Our target is a WXG100 family type VII secretion target from Brevibacterium, or possibly one domain of it. The site is a long, mostly helical surface, with nonpolar side chains flanked by polar and charged ones.

Here is the target: MDTSFEIAIKEWMHIADTLRTHGHQTSNLQGVAWHSISADAFKRDVEARATDFHTAASLAERVSHALAVHGQAVEAVSKVVLGR

And here is our starting minibinder, 91 residues long: SFFSDILRQAAKGGSPSIAAAVLAFVKEQIQSTDDDDDDDDDDDDLDDLIEIIRDAYADNPELSELLIKSVKQIHKAFKALKRLLKFSAEE

Predicted complex (target, then binder):
């Protein structure tokens, strides 16, 4: 297996974890911003932004899985062309 | 723009460089600079990244579209958060 695909698969899982962590940190803004803005409207906006990051994290996980499939297909073609 | 160095490296390196470019973008956004004047440059850099992805994965259109969708969602998430923080700061 080409190590370039293994590296990319792991990096995309790291991207997903980073985005998920940032989504949780975004939700925590509700506790920090109470002093200066309407609490209800701000809470709804913060929840929407946190959801955006969780959606991004799910997509990044799907990329990682798709890269694994793609790398296996590239390896199979290489075996037919080069190493049979 | 803050994407320009990232895009240059992604163009040189293919698939692993695209993942590194996206991770660098995510980490930059976490460092949280509220420079309001960068939004138009970000849209152009995103379009350039999308073209690099299409070229790199021309042989796998399903993967190409998923990658494009992913980078678009990442960009949207950070842009929307920046707008929220700017709005709350202007109150």
């Amino acid at each position: 297996m080409d190590t370039s695909f293994e590296i990319a698969i792991k990096e995309w899982m790291h991207i997903a974890d980073t985005l998920r962590t940032h989504g949780h940190q975004t939700s925590n803004l509700q506790g920090v911003a109470w002093h200066s803005i309407s609490a209800d409207a701000f809470k709804r906006d913060v929840e929407a932004r946190a959801t955006d990051f969780h959606t991004a994290a799910s997509l990044a996980e799907r990329v990682s899985h798709a890269l694994a499939v793609h790398g296996q297909a590239v390896e199979a073609v290489s075996k037919v062309v080069l190493g049979r | 723009s803050f994407f320009s160095d990232i895009l240059r490296q992604a163009a040189k390196g293919g698939s692993p460089s695209i993942a590194a470019a996206v991770l660098a973008f995510v980490k930059e956004q976490i460092q949280s600079t509220d420079d309001d004047d960068d939004d138009d440059d970000d849209d152009d850099d995103l379009d350039d990244l999308i073209e690099i992805i299409r070229d790199a994965y021309a042989d796998n259109p399903e993967l190409s579209e998923l990658l494009i969708k992913s980078v678009k969602q990442i960009h949207k998430a950070f842009k929307a958060l920046k707008r929220l923080l700017k709005f709350s700061a202007e109150e």

None of these binders has been made or tested; every structure and binding effect is computed. Swaps always refer to the binder, and each round is compared with the parent sequence, the best design so far.

We begin with L67T/A80G/S88I, which is likely an improvement. On the binder's fourth helix, S88 only grazes the target, whereas isoleucine settles against target F42, a natural nonpolar pairing. The smaller T67 keeps target W12 but loses V63, and G80 mostly releases target R49. We cannot divide the credit, and all three swaps enter the parent sequence.

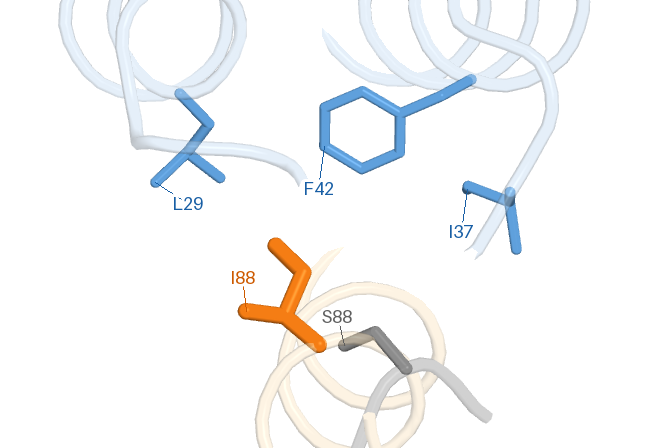
S88I near target L29, I37 and F42, with the old side chain gray, the new one orange and target residues blue. Throughout, dashed lines are the polar contacts of just the one model drawn; the discussion ignores those that don't recur across predictions.

Next, predicted affinity for the L23K/V26D variant goes down. On the second helix, L23 rests on target H14 and I15, and V26 brushes target I15 and T18. Neither replacement holds a steady contact, so charges probably suit this partly greasy patch poorly. We discard both.

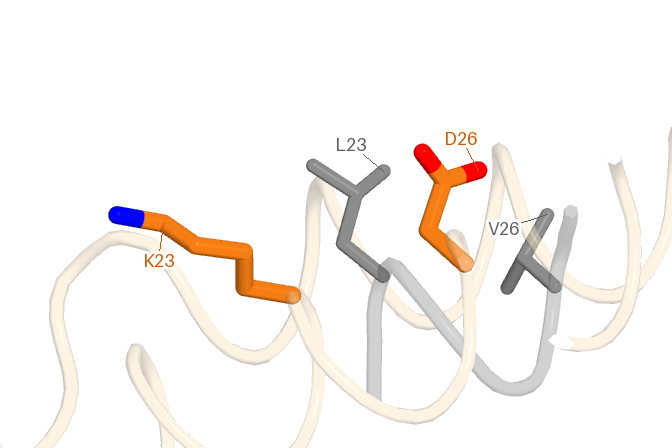
L23K/V26D, with the old binder laid onto the new pose and no target residue near enough to draw.

Provided K69Q/Q73Y/I74S is present, the binder's hold is expected to loosen. Q69 escapes a like-charge encounter with target R62, but Y73 loses glutamine's hydrogen bond to the backbone of target D52, and S74 scarcely reaches target L19, where isoleucine packs. Those fourth-helix losses may outweigh the relief, along with a new salt bridge from binder R83 to target D45.

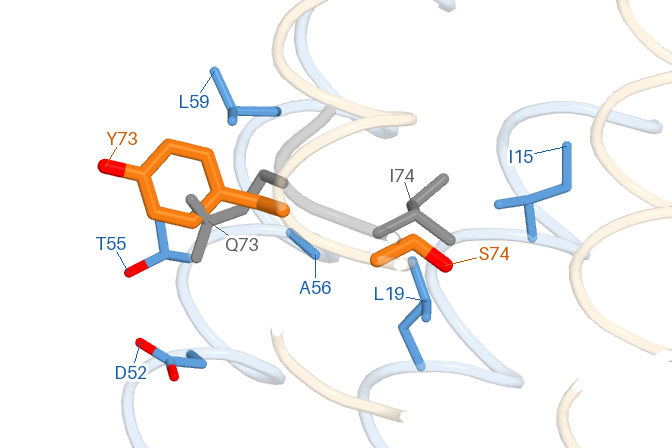
Q73Y and I74S among target L19, D52, T55, A56 and L59.

For A19I/L66N, the model expects binding to fall sharply. The binder's little A19 nestles against target A8, E11 and W12; isoleucine keeps only A8, which suggests crowding. On the opposite helix, polar N66 largely gives up leucine's packing on target R62 and V63. Either could be responsible.

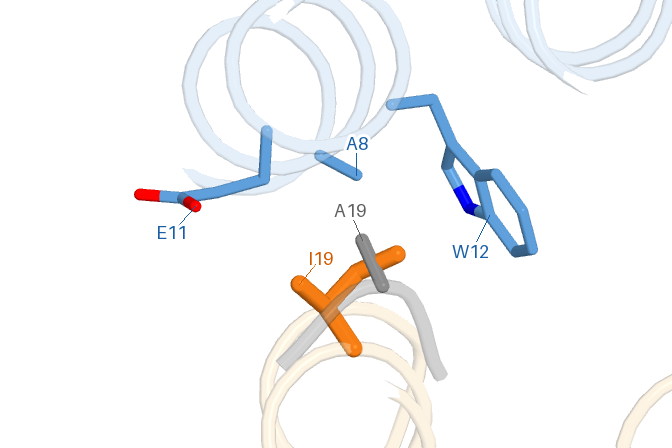
A19I beside target A8, E11 and W12.

It would seem that L66F/L84A leaves predicted affinity far lower. In the parent sequence, L66 lies on target R62 and V63, and L84 on target L29, V46 and R49. Alanine would plausibly leave a gap, but the variant cannot be placed reliably, so contacts cannot explain this result.

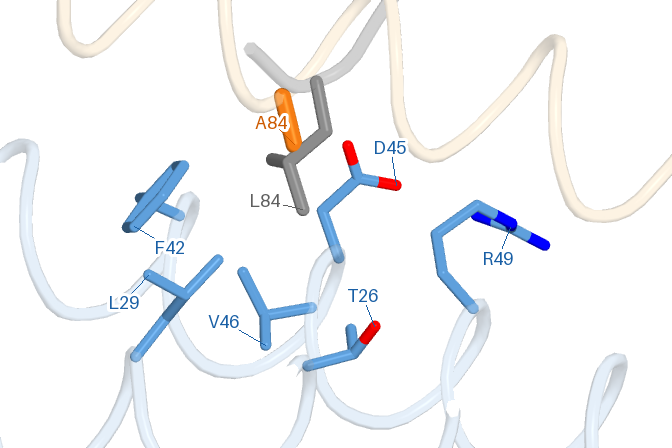
L84A with target L29, F42, V46 and R49.

P16E/L66W is likely a wash. Near the start of the second helix, E16 keeps proline's contact with target S4, adds a backbone hydrogen bond to it, and reaches target I7. W66 keeps target R62 and trades V63 for L59. Bulk alone, then, seems not to be forbidden at binder position 66. The parent sequence stands.

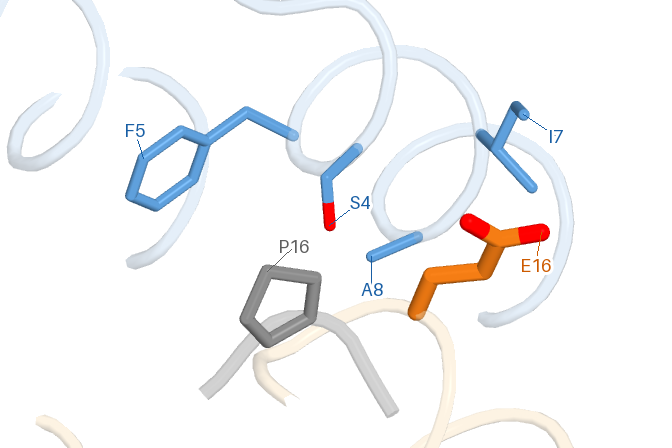
P16E beside target S4, F5, I7 and A8.

Predicted affinity for the V22I/T67L/G80A variant goes down. Two of these swaps are reversions, and they restore contacts with target V63 and R49. But I22 keeps target W12 while losing I15, and binder L23 shifts from target H14 and I15 toward A8, E11 and W12. Perhaps the added bulk around W12 displaces the second helix.

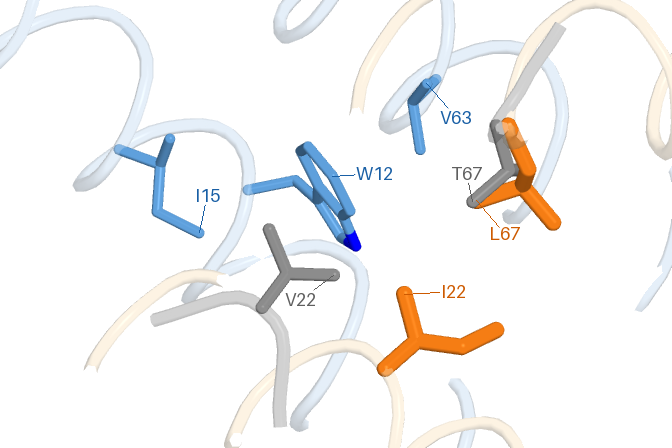
T67L and V22I around target W12, I15 and V63.

With K76Q/E91Y present, the binder's grip is predicted to loosen. Neutral Q76, on the fourth helix, forfeits lysine's salt bridge with target D52. At the binder's tail, Y91 leans on target S36 and I37 but loses glutamate's hydrogen bond to S36. The new packing apparently fails to repay the lost polar contacts.

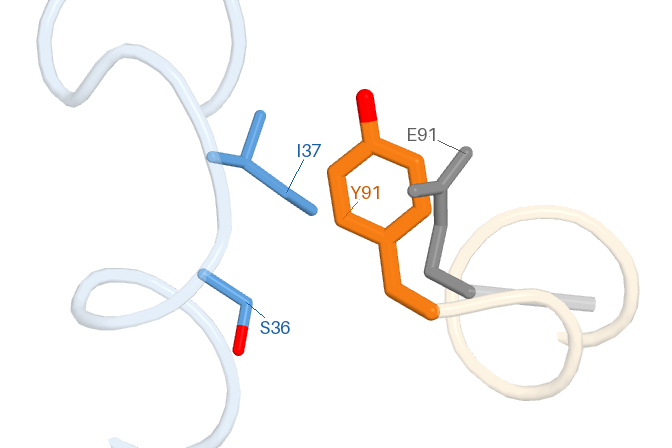
E91Y next to target S36 and I37.

For I30P/E91Q, the model expects binding to rise. In the loop after the second helix, P30 gives up isoleucine's contact with target H22, while Q91 exchanges the hydrogen bond to target S36 for packing on I37. These changes hardly explain a gain. The benefit may be indirect, since binder L23 now reaches target E11 and binder V26 settles on target T18 and L19. Both swaps join the parent sequence.

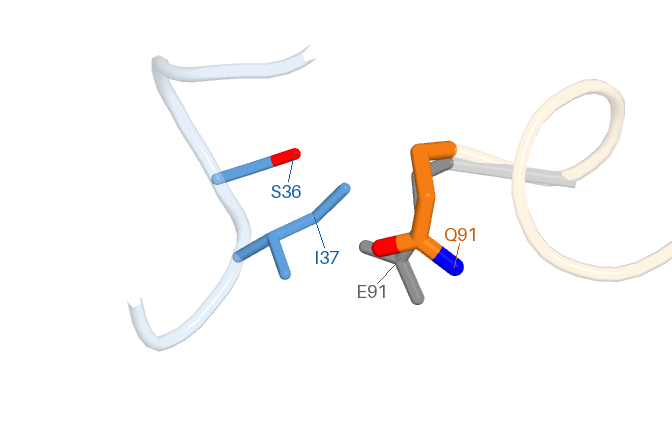
E91Q next to target S36 and I37.

L23Y/S70A would seem to leave predicted affinity about where it was. Y23 retains target H14 and I15, though not E11, and A70 lies against target L59 just as serine does. A ring can apparently stand in for leucine, and another small residue for serine, but we carry neither forward.

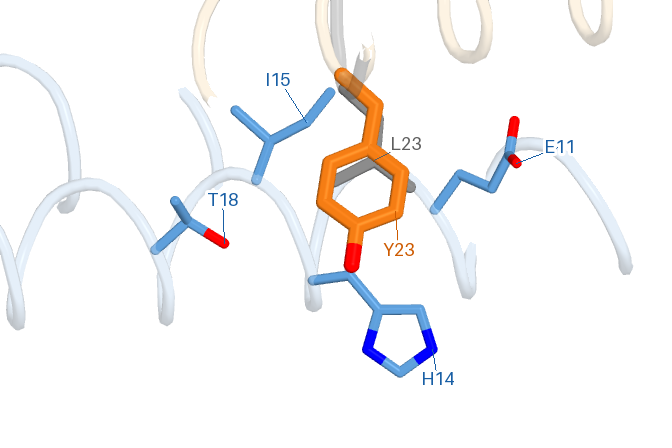
L23Y beside target E11, H14, I15 and T18.

K69Y/I74P is likely a major setback. Y69 still meets target L59, and P74 keeps target L19 and adds A56. Next door, however, binder Q73 loses target T55 and its hydrogen bond to the backbone of D52. Proline lacks the amide hydrogen a helix relies on, so a distorted fourth helix is a reasonable suspicion.

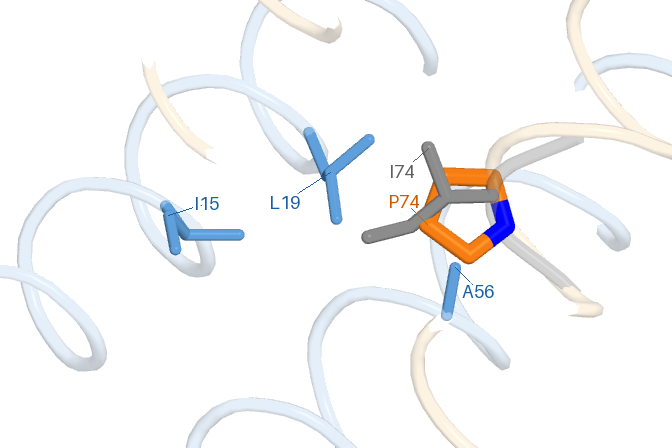
I74P among target I15, L19 and A56.

Predicted affinity for the P30A/L84F variant stays about the same. A30 just brushes target H22, where proline has no steady partner. F84 keeps target V46 and R49 and trades L29 for F42 and D45, so this spot seems to have room for another large hydrophobe. We keep the parent sequence.

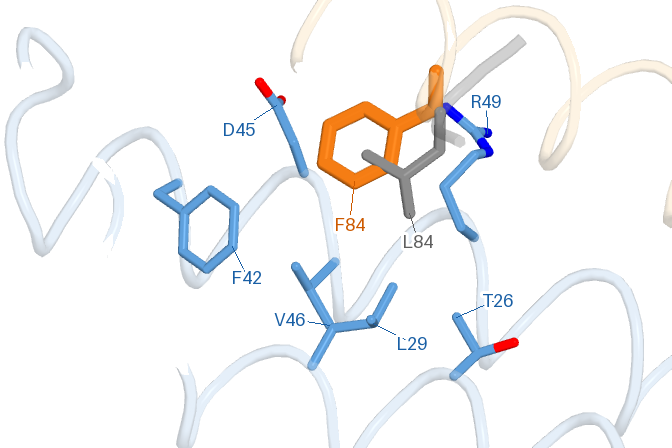
L84F among target L29, F42, D45, V46 and R49.

Provided S15A/P16K is present, the modelled hold tightens. Binder position 15 has no steady contact either way, though alanine generally favors a helix. Where proline simply rests on target S4, K16 forms a salt bridge with target D2, hydrogen-bonds to S4 and packs on S4 and F5. Lysine's reach and charge plausibly help, even as binder K76 loses its bridge to target D52. Both swaps enter the parent sequence.

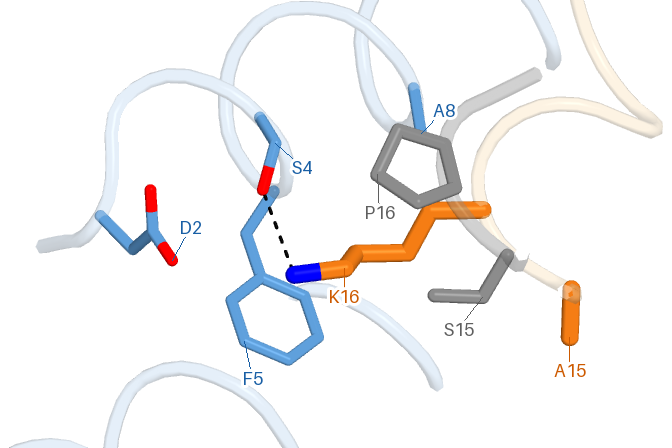
P16K and S15A near target D2, S4, F5 and A8.

For K16N/Q91E, the model expects binding to fall. Short, neutral N16 retains only the packing on target S4, losing the salt bridge, the hydrogen bond and target F5. E91 hydrogen-bonds to target S36, as Q91 now does, but drops glutamine's contact with target W34. This fits the earlier gains, without separating the two positions.

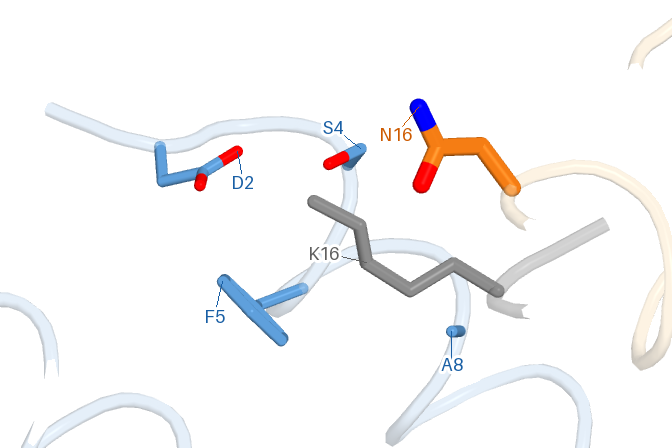
K16N near target D2, S4, F5 and A8.

It would seem that T67V/S70K leaves computed affinity much lower. In the parent sequence, T67 skims target W12 and V63, and S70 tucks against target W12 and L59. No trustworthy arrangement emerges for the variant, so we can only infer that a long, charged lysine fits badly where serine and alanine are tolerated.

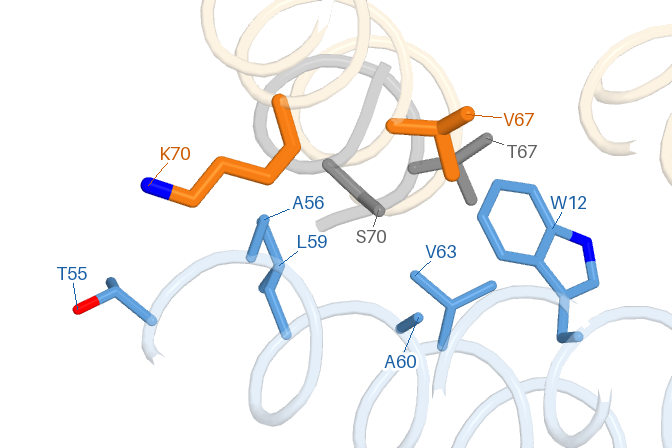
S70K and T67V among target W12, L59, A60 and V63.

Y57L/L63Y is likely a setback. On the third helix, Y57 covers target L67 and H70, while leucine makes no steady contact. Nearby, Y63 hydrogen-bonds to target W12, gains V63 and keeps L67, but loses leucine's contacts with target A66 and H70. Uncovering H70 from both sides may be the cost, and we keep neither swap.

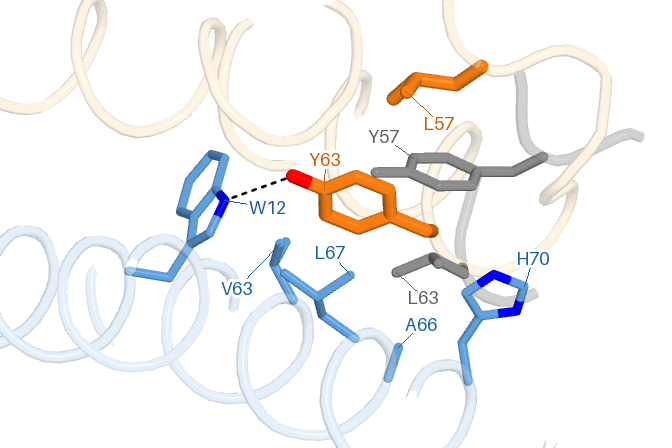
L63Y and Y57L near target W12, V63, A66, L67 and H70.

The best design therefore carries S15A/P16K/I30P/L67T/A80G/S88I/E91Q. It has a confidently modelled interface and is predicted to bind far better than the start.

Here is its sequence: SFFSDILRQAAKGGAKSIAAAVLAFVKEQPQSTDDDDDDDDDDDDLDDLIEIIRDAYADNPELSELTIKSVKQIHKAFKGLKRLLKFIAEQ

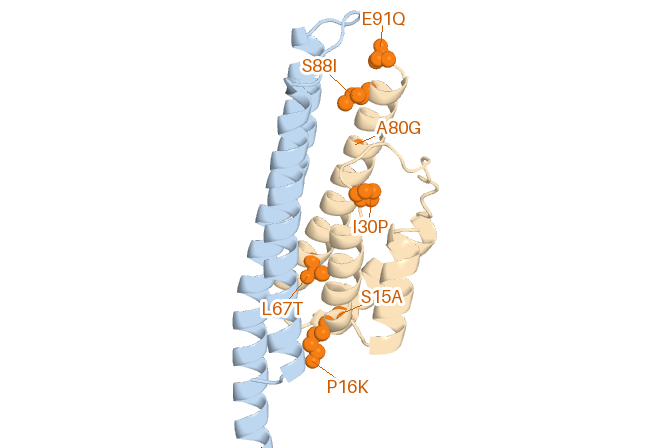
The final complex, with the target pale blue, the binder pale orange and side chains that differ from the start shown as orange spheres.

So what does this target want? The predictions favor two helices laid along its nonpolar surface, with the caution that the swaps always come in groups. On the binder's second helix, they favor lysine at 16 facing target D2, a small alanine at 19, and uncharged packing from V22, L23 and V26 around target I15. Binder Y57 and L63 cover target L67 and H70.

On the fourth helix, they favor a small residue at 70, Q73 bonding to the backbone of target D52, and large hydrophobes at 74, 84 and 88, facing target L19, V46 and F42 respectively. Binder A77, F78 and L81 pack on target F53 but are never varied. At the tail, glutamine suits target W34 and S36. The predictions discourage charges at binder positions 23, 26 and 70, extra bulk at 19, a shrunken side chain at 84, and proline in the middle of the fourth helix.